The target was a MafI family immunity protein from Enterobacterales.

Target sequence: MFAERIISFGRKLNGKLDQGLLDGALDYIKFNEEPLALEILCDHICEYDINVSQAEYDEVIELAKDMGFDINDAPYKHMKDLVI

Starting nanobody (VHH), numbered sequentially along the chain: QVQLVESGGGLVQAGGSLRLSCAASGFTVGSYTMGWYRQAPGKEREFVAAILGFSGSTYYADSVKGRFTISRDNAKNTVYLQMNSLKPEDTAVYYCAVELPSEESGSGDYQYWGQGTQVTVSS

The two are predicted to dock like this:
């Protein structure tokens, strides 16, 4: 369930986030480390100042909540500043 | 030029502790996701621990959670893995890695690896 949602979100970063970093984050799904995969994607978004749409932001915040992350912590807190 | 040099491996009794160090050069440790991985003979390399570059959050494989702690010292440009309550199944070569954009890695890959350090836990 979460794997498909993480991959779907990650595909929206094609052309925006370095392909190697994107592929590397998604590879953690193969290790059964789905929470880490999402956290790394979002950490990369913040580290490399990747702009996201409001819809993309809403999607990933809902996913993070469903996975049990605290959206008031980094990286999710900082991602608000990258919405355009 | 990116370099990662691991140290601190060795032979230790079950229940013992070791601290691995990963001295980095060519990039700033606190800016990039770094991790520890391990490979036992005849097995695939597996994830052990990571510290994320932007958030500083730490993650652990279930098999080491509660026993291992990843940390970094930005002043020394070094990442550590504190390994407590070691078990024979922790025996492996431990690798430090950093995640860099493809162009910065110099190899076209997103990860750059050290040479590894052997950890052997006797029963």
């Amino acid at each position: 369930m979460f794997a498909e949602r993480i991959i779907s979100f990650g595909r929206k970063l094609n052309g925006k986030l370095d392909q190697g970093l994107l592929d590397g984050a998604l590879d953690y799904i193969k290790f059964n480390e789905e929470p880490l995969a999402l956290e790394i994607l979002c950490d990369h978004i913040c580290e490399y100042d990747i702009n996201v749409s409001q819809a993309e932001y809403d999607e990933v915040i809902e996913l993070a909540k469903d996975m049990g992350f605290d959206i008031n912590d980094a990286p999710y807190k900082h991602m608000k500043d990258l919405v355009i | 030029q990116v370099q990662l040099v691991e140290s601190g491996g060795g032979l230790v009794q079950a229940g013992g502790s070791l601290r691995l160090s990963c001295a980095a050069s060519g990039f700033t440790v606190g800016s990039y996701t770094m991790g520890w991985y391990r490979q036992a003979p005849g097995k695939e390399r597996e994830f052990v621990a990571a510290i994320l570059g932007f958030s500083g959050s730490t993650y652990y494989a279930d098999s080491v959670k509660g026993r291992f702690t990843i940390s970094r010292d930005n002043a020394k440009n070094t990442v550590y893995l504190q390994m407590n309550s070691l078990k024979p199944e922790d025996t492996a070569v431990y690798y430090c890695a950093v995640e860099l954009p493809s162009e910065e890695s110099g190899s076209g890959d997103y990860q750059y690896w050290g040479q590894g350090t052997q950890v052997t836990v006797s029963s």

No experiments were used here: both the structures and the effects on binding are computational predictions.

## Design 1: Y110->H and Q111->M

The nanobody's CDR3 mutations Y110->H and Q111->M together matched the starting design in silico and were not kept. Histidine lay against target G20, L21 and G24, as tyrosine had, and added a hydrogen bond to the G20 backbone. Binder Q111 had only grazed target Y28, and methionine found no lasting contact, so there was probably little to lose.

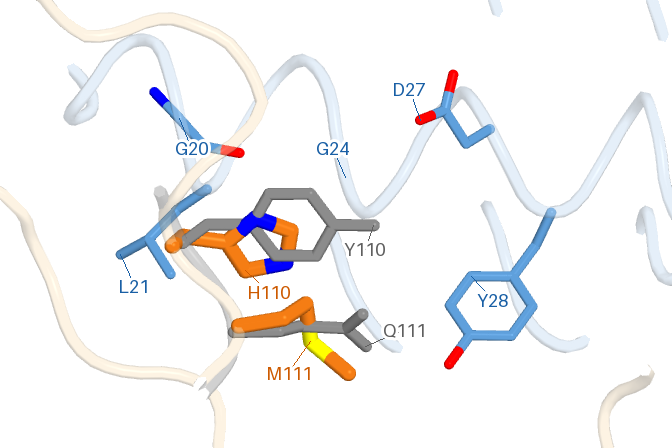
Y110->H and Q111->M near target G20, L21, G24 and Y28, with old side chains gray, new ones orange and target residues blue. The close-ups each come from a single predicted structure, whose polar contacts are dashed; a bond that most other predictions lack is treated as absent in the text.

## Design 2: Y59->N and S102->Q

Pairing Y59->N in CDR2 with S102->Q in CDR3 left computed performance about level, so the starting design stayed. Asparagine preserved the packing on target L36 and the hydrogen bond to E39, though it no longer packed against E39. Glutamine gave up a side-chain hydrogen bond to target D18 but kept the backbone one. Elsewhere, binder Y110 gained a bond to target D27.

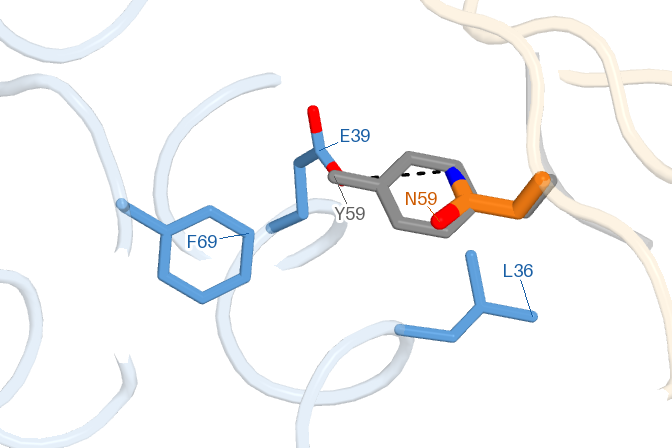
Y59->N beside target L36, E39 and F69.

## Design 3: P101->S

With P101->S in CDR3, the nanobody performed on a par with the start in silico, and proline was retained. Proline had rested on target D18, L21 and Y48. Serine lost L21, but its backbone and binder E104 both hydrogen-bonded to Y48, perhaps an even trade of nonpolar for polar contact.

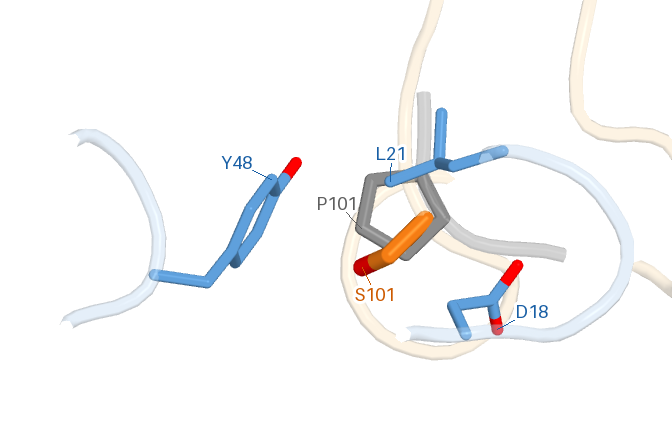
P101->S among target D18, L21 and Y48.

## Design 4: Y110->H

On its own, Y110->H roughly tied with the starting design in silico and was set aside. Histidine now packed only against target G20, leaving L21 and G24. The tyrosine ring's broader coverage of this helix apparently contributed little.

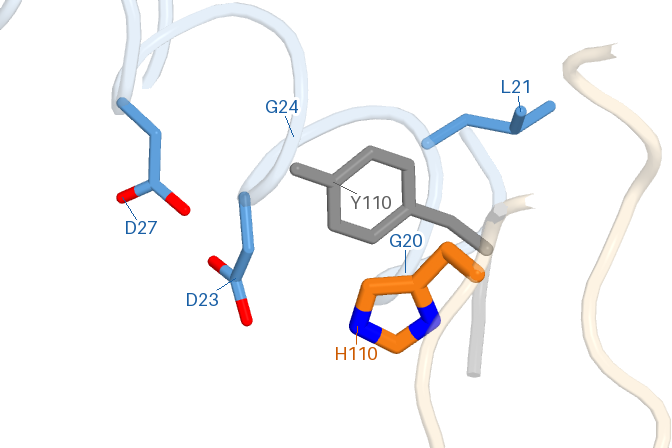
Y110->H facing target G20, L21, G24 and D27.

## Design 5: T33->V and G53->P

T33->V in CDR1 and G53->P in CDR2 far outperformed the start in silico, giving the best design so far. Threonine had only brushed target D43 and H44, whereas the similarly shaped but nonpolar valine packed against I40. Proline exchanged glycine's backbone hydrogen bond to target D43 for packing on D43 and E47, and binder Y110 gained a bond to target D27. A better hydrophobic fit and a stiffer loop may both have helped, but neither mutation was tested alone.

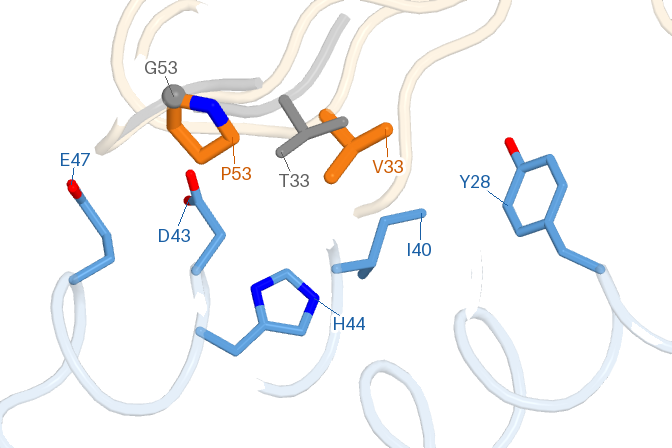
T33->V and G53->P near target I40, D43, H44 and E47.

## Design 6: P53->G and E99->D

The reversion P53->G, combined with E99->D in CDR3, underperformed the best design so far in silico and was discarded. Glycine scarcely reached target D43 and E47, where proline had packed. The shorter aspartate lost glutamate's hydrogen bond to target Y28 and merely skimmed L21. Either loss could have been responsible.

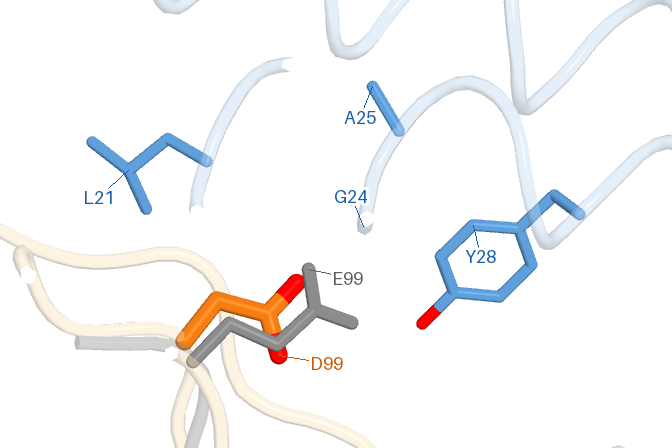
E99->D near target L21, G24 and Y28.

## Design 7: Y32->R and Y110->N

A design carrying Y32->R in CDR1 and Y110->N in CDR3 outperformed design 5 in silico, and both mutations were carried forward. Binder Y32 had hardly met target Y48, and arginine made no stable contact. Asparagine kept the hydrogen bond to target D27 and the packing on G24 while shifting from G20 to D23. Meanwhile, binder E99 left target Y28 to pack on L21 and bond to H44. A compact polar residue may suit this acidic stretch of helix, although arginine's share was not separated.

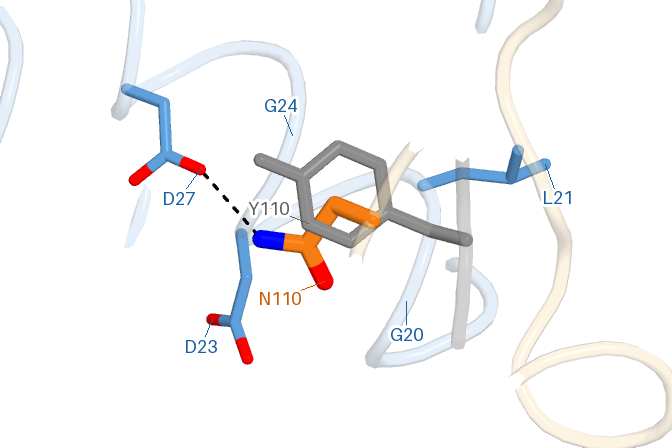
Y110->N against target G20, D23, G24 and D27.

## Design 8: L52->M and Y59->L

Together, the CDR2 mutations L52->M and Y59->L underperformed design 7 in silico by a wide margin and were dropped. Methionine touched target E39, I40 and D43, just as leucine had. Binder L59 packed on target P35, L36 and E39 but lacked the hydroxyl that had bonded to E39, and framework packing on target Y28 and F31 thinned. The missing hydroxyl or methionine's greater flexibility could have contributed.

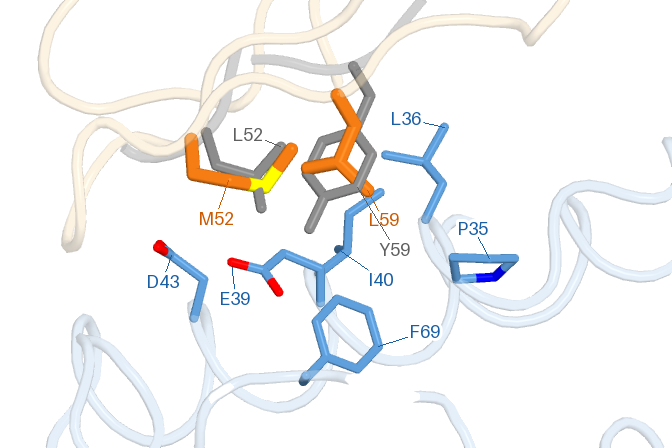
L52->M and Y59->L beside target P35, L36, E39, I40 and D43.

## Design 9: F54->Y

F54->Y in CDR2 outperformed design 7 in silico and became part of the best design so far. The ring still sat against target D43, C46, E47, P75 and H78, and the backbone still bonded to D43. Tyrosine added a hydrogen bond to target H78, while binder S55 and S57 gained bonds to target E39. The hydroxyl seemed to supply a polar partner without disturbing the aromatic fit.

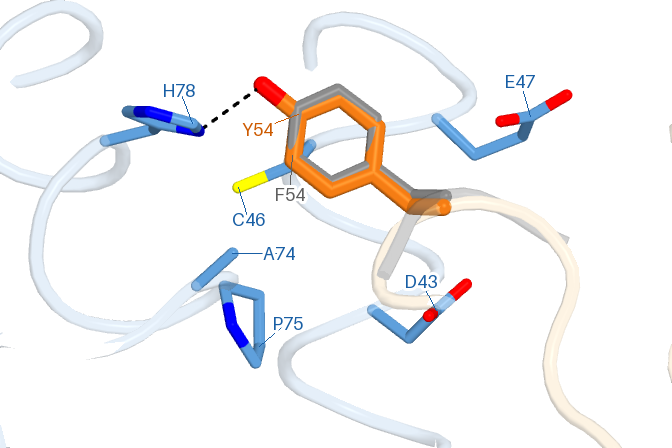
F54->Y among target D43, C46, E47, P75 and H78.

## Design 10: L52->M and N110->S

Combining L52->M with N110->S gave a design that heavily underperformed design 9 in silico and was not kept. Methionine again preserved leucine's contacts, but nearby binder Y54 lost its backbone bond to target D43 and its packing on C46 and E47. Serine touched target L21 instead of D23, G24 and D27. Sharing a large setback with design 8 made L52->M suspect, though it was never isolated.

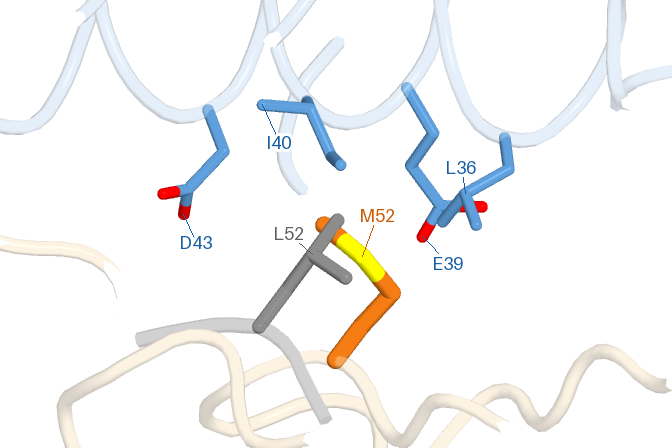
L52->M beside target L36, E39, I40 and D43.

## Design 11: E99->Y

E99->Y greatly underperformed the best design so far in silico, so glutamate stayed. It had packed on target L21 and hydrogen-bonded to H44, whereas tyrosine lay against G24, D27 and Y28 and bonded to D27. Binder S55 and S57 also lost their bonds to target E39, suggesting that the bulky ring shifted the wider interface.

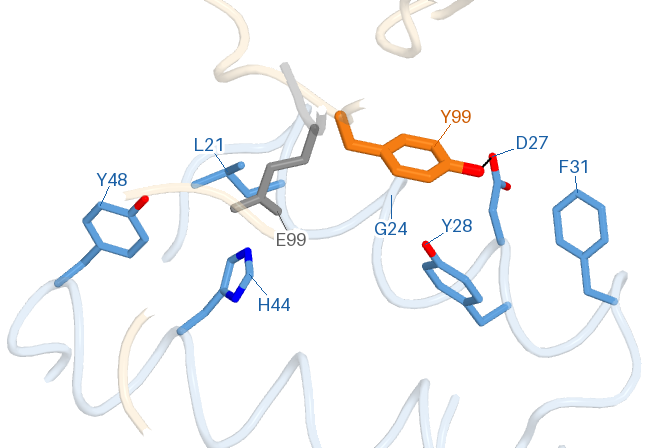
E99->Y among target L21, G24, D27, Y28 and H44.

## Design 12: S57->L

After S57->L in CDR2, the nanobody underperformed design 9 in silico, and serine was retained. Leucine could not reproduce serine's hydrogen bond to target E39 and only grazed E39 and A74. Binder S55 lost its bond to that glutamate too. A larger nonpolar group was probably a poor neighbor for the carboxylate.

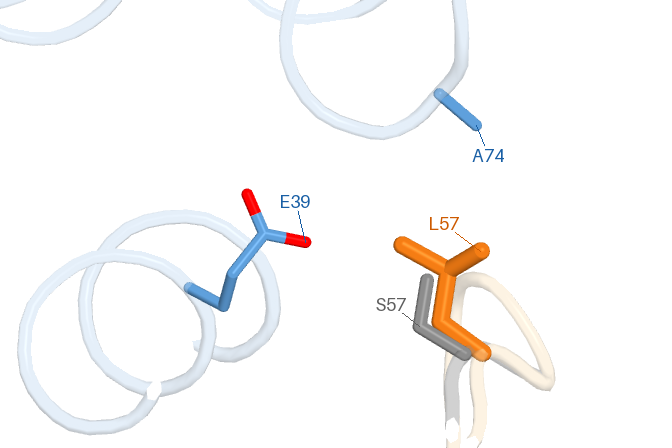
S57->L near target E39 and A74.

## Design 13: L52->N and Y54->E

The CDR2 pair L52->N and Y54->E severely underperformed the best design so far in silico and was rejected. The complex could not be modelled reliably, leaving the new contacts unknown. The mutations removed the leucine that had covered target I40 and the ring that had met C46, P75 and H78. A negative charge near target D43 and E47 may have added repulsion.

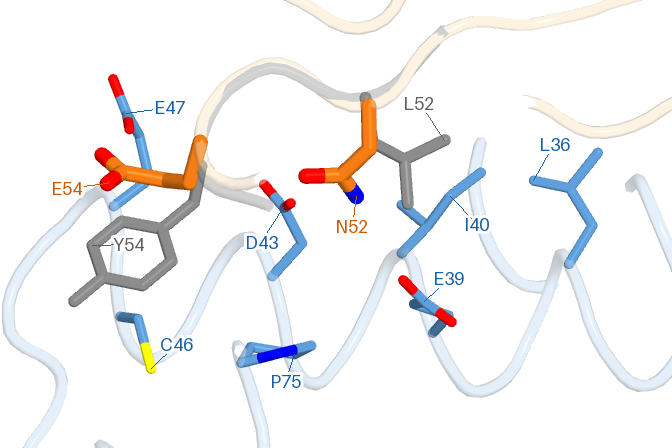
L52->N and Y54->E laid onto the earlier design's pose, near target E39, I40, D43 and E47.

## Design 14: S102->N

In silico, S102->N underperformed design 9 and was left behind. Asparagine kept the backbone hydrogen bond to target D18 and the bond to the G20 backbone, but lost serine's side-chain bond to D18. Binder E99 also moved from target L21 and H44 to Y28. Since glutamine had lost the same D18 bond in design 2 without evident cost, the wider rearrangement may have mattered more.

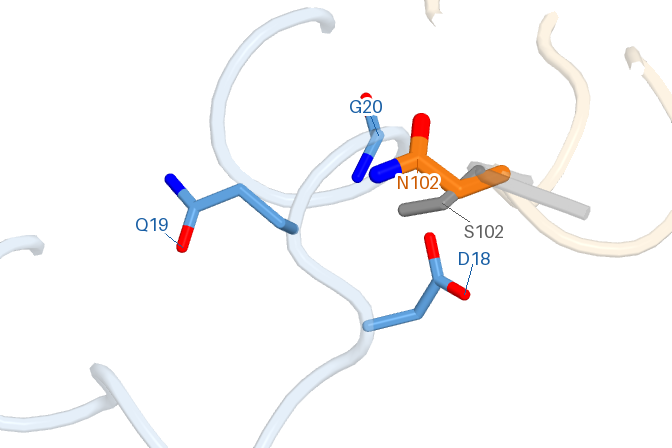
S102->N beside target D18, Q19 and G20.

## Design 15: N110->R

The CDR3 mutation N110->R underperformed the best design so far in silico and was not adopted. Arginine retained the packing on target D23 and G24 and replaced the hydrogen bond to D27 with salt bridges to D23 and D27. Binder S55 lost its bond to target E39. These contacts did not readily explain the result, though immobilizing and desolvating a long charged side chain can cost more than salt bridges return.

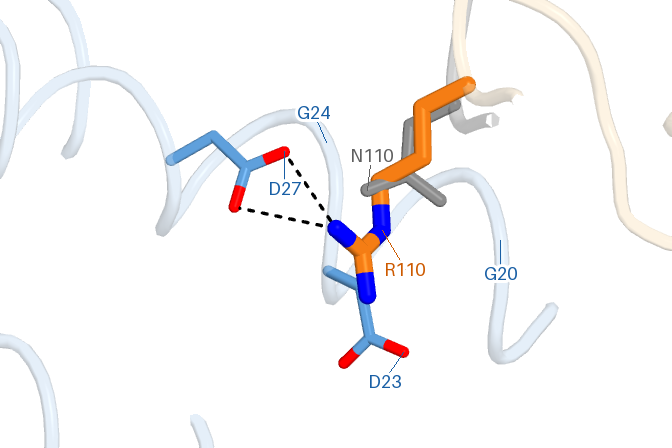
N110->R facing target D23, G24 and D27.

## Design 16: L52->Y

With L52->Y, the nanobody far underperformed design 9 in silico, so leucine remained. No trustworthy binding arrangement emerged. Leucine had nestled against target E39, I40 and D43, and that space plausibly could not accommodate a large, rigid ring.

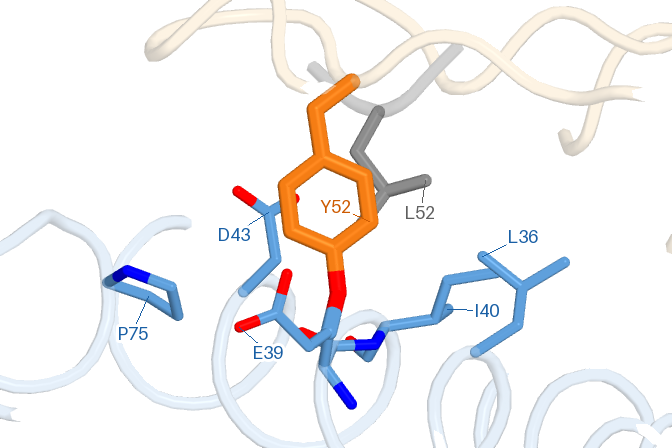
L52->Y near target L36, E39, I40 and D43.

## Design 17: Y59->H

Y59->H ran about even with design 9 in silico and did not displace it. Tyrosine had packed on target P35, L36 and E39 and bonded to E39. Histidine kept L36 and bonded to target E33 instead. Binder S55 and S57 also lost their bonds to target E39, so those bonds appeared dispensable in this setting.

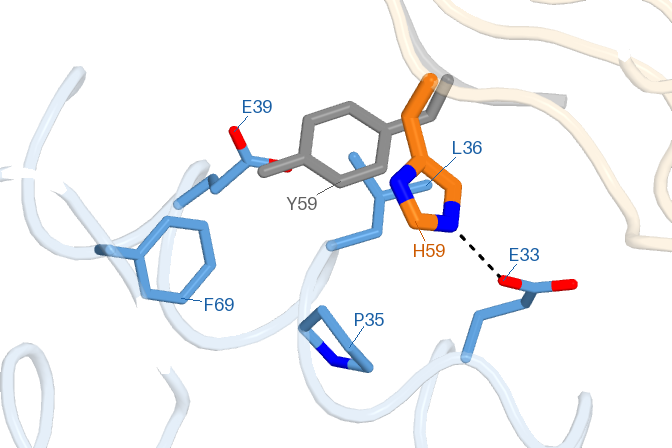
Y59->H among target E33, P35, L36 and E39.

## Design 18: Y59->K

At the same position, Y59->K underperformed the best design so far in silico and was discarded. Lysine formed a salt bridge with target E39 and still touched L36, but no longer reached P35. Binder A50 also lost its packing on target L36. The charge pair apparently did not repay the cost of placing lysine beside this nonpolar patch.

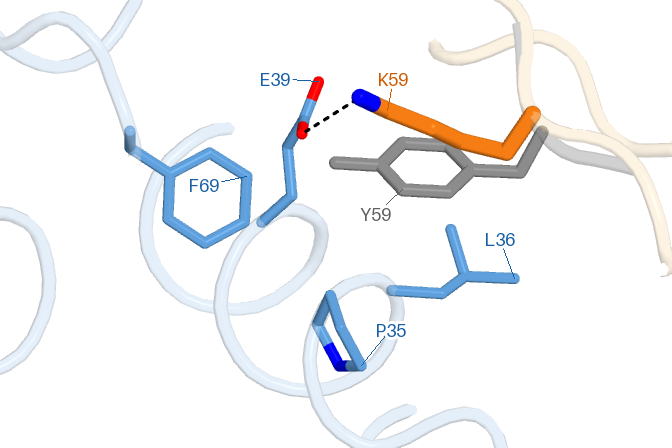
Y59->K beside target P35, L36 and E39.

## Design 19: P53->H and E99->H

Introduced together, P53->H and E99->H underperformed design 9 in silico, and neither was kept. Binder H53 extended proline's contact with target D43 to H44 and E47, hydrogen-bonding to H44. Binder H99 gave up target L21 and H44 for G24. Losing proline's rigidity, glutamate's interactions or both may have outweighed the new contacts.

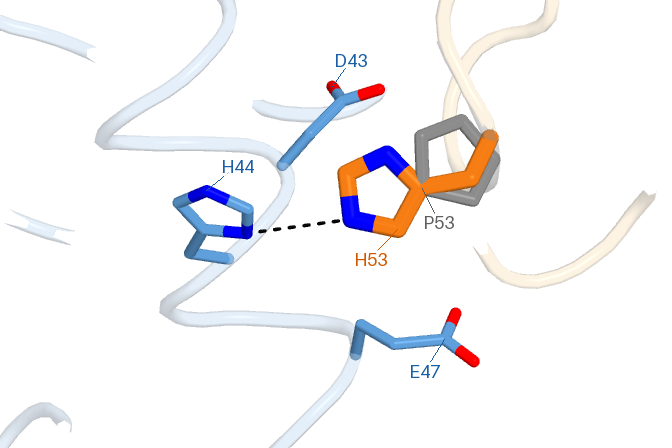
P53->H near target D43, H44 and E47.

## The resulting nanobody

Design 9 was the best overall and far outperformed the start in silico. It carried Y32->R, T33->V, G53->P, F54->Y and Y110->N.

Final sequence: QVQLVESGGGLVQAGGSLRLSCAASGFTVGSRVMGWYRQAPGKEREFVAAILPYSGSTYYADSVKGRFTISRDNAKNTVYLQMNSLKPEDTAVYYCAVELPSEESGSGDNQYWGQGTQVTVSS

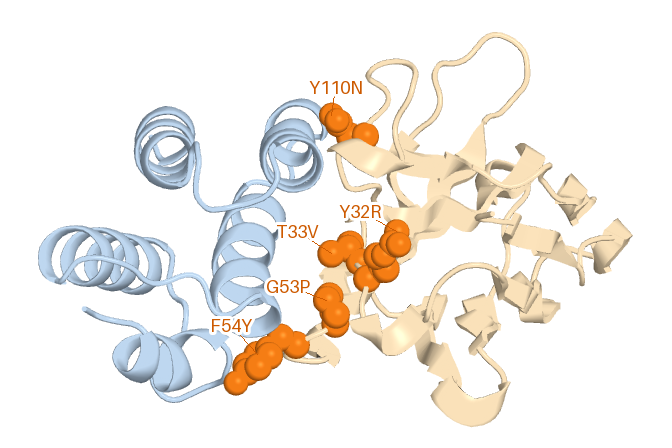
The whole final complex, with the target pale blue, the binder pale orange and side chains that differ from the start as orange spheres.

## What the predictions favor

The predictions favor a CDR2 fitted closely to the target helix bearing E39, I40 and D43. On the binder, that means leucine at 52 and an aromatic ring at 54, preferably tyrosine to bond with target H78. Nonpolar V33 and rigid P53 are favored as a pair. Small polar serines at 55 and 57 suit the neighboring acids, while position 59 accepts tyrosine or histidine, and probably asparagine. Framework Y37 and F47, never varied, cover target Y28 and F31.

In CDR3, the modelled interface favors binder E99 near target L21 and H44, and binder S102 at target D18. Compact, polar N110 faces target D27, though its benefit was seen only alongside binder R32. Position 101 tolerates proline or serine.

The substitutions to avoid in the binder are tyrosine at 52 or 99, leucine at 57 and asparagine at 102, with methionine or asparagine at 52 and glutamate at 54 suspect from paired mutations. Although the target surface is acidic, lysine at 59 and arginine at 110 are also disfavored: both formed salt bridges, yet predicted binding worsened.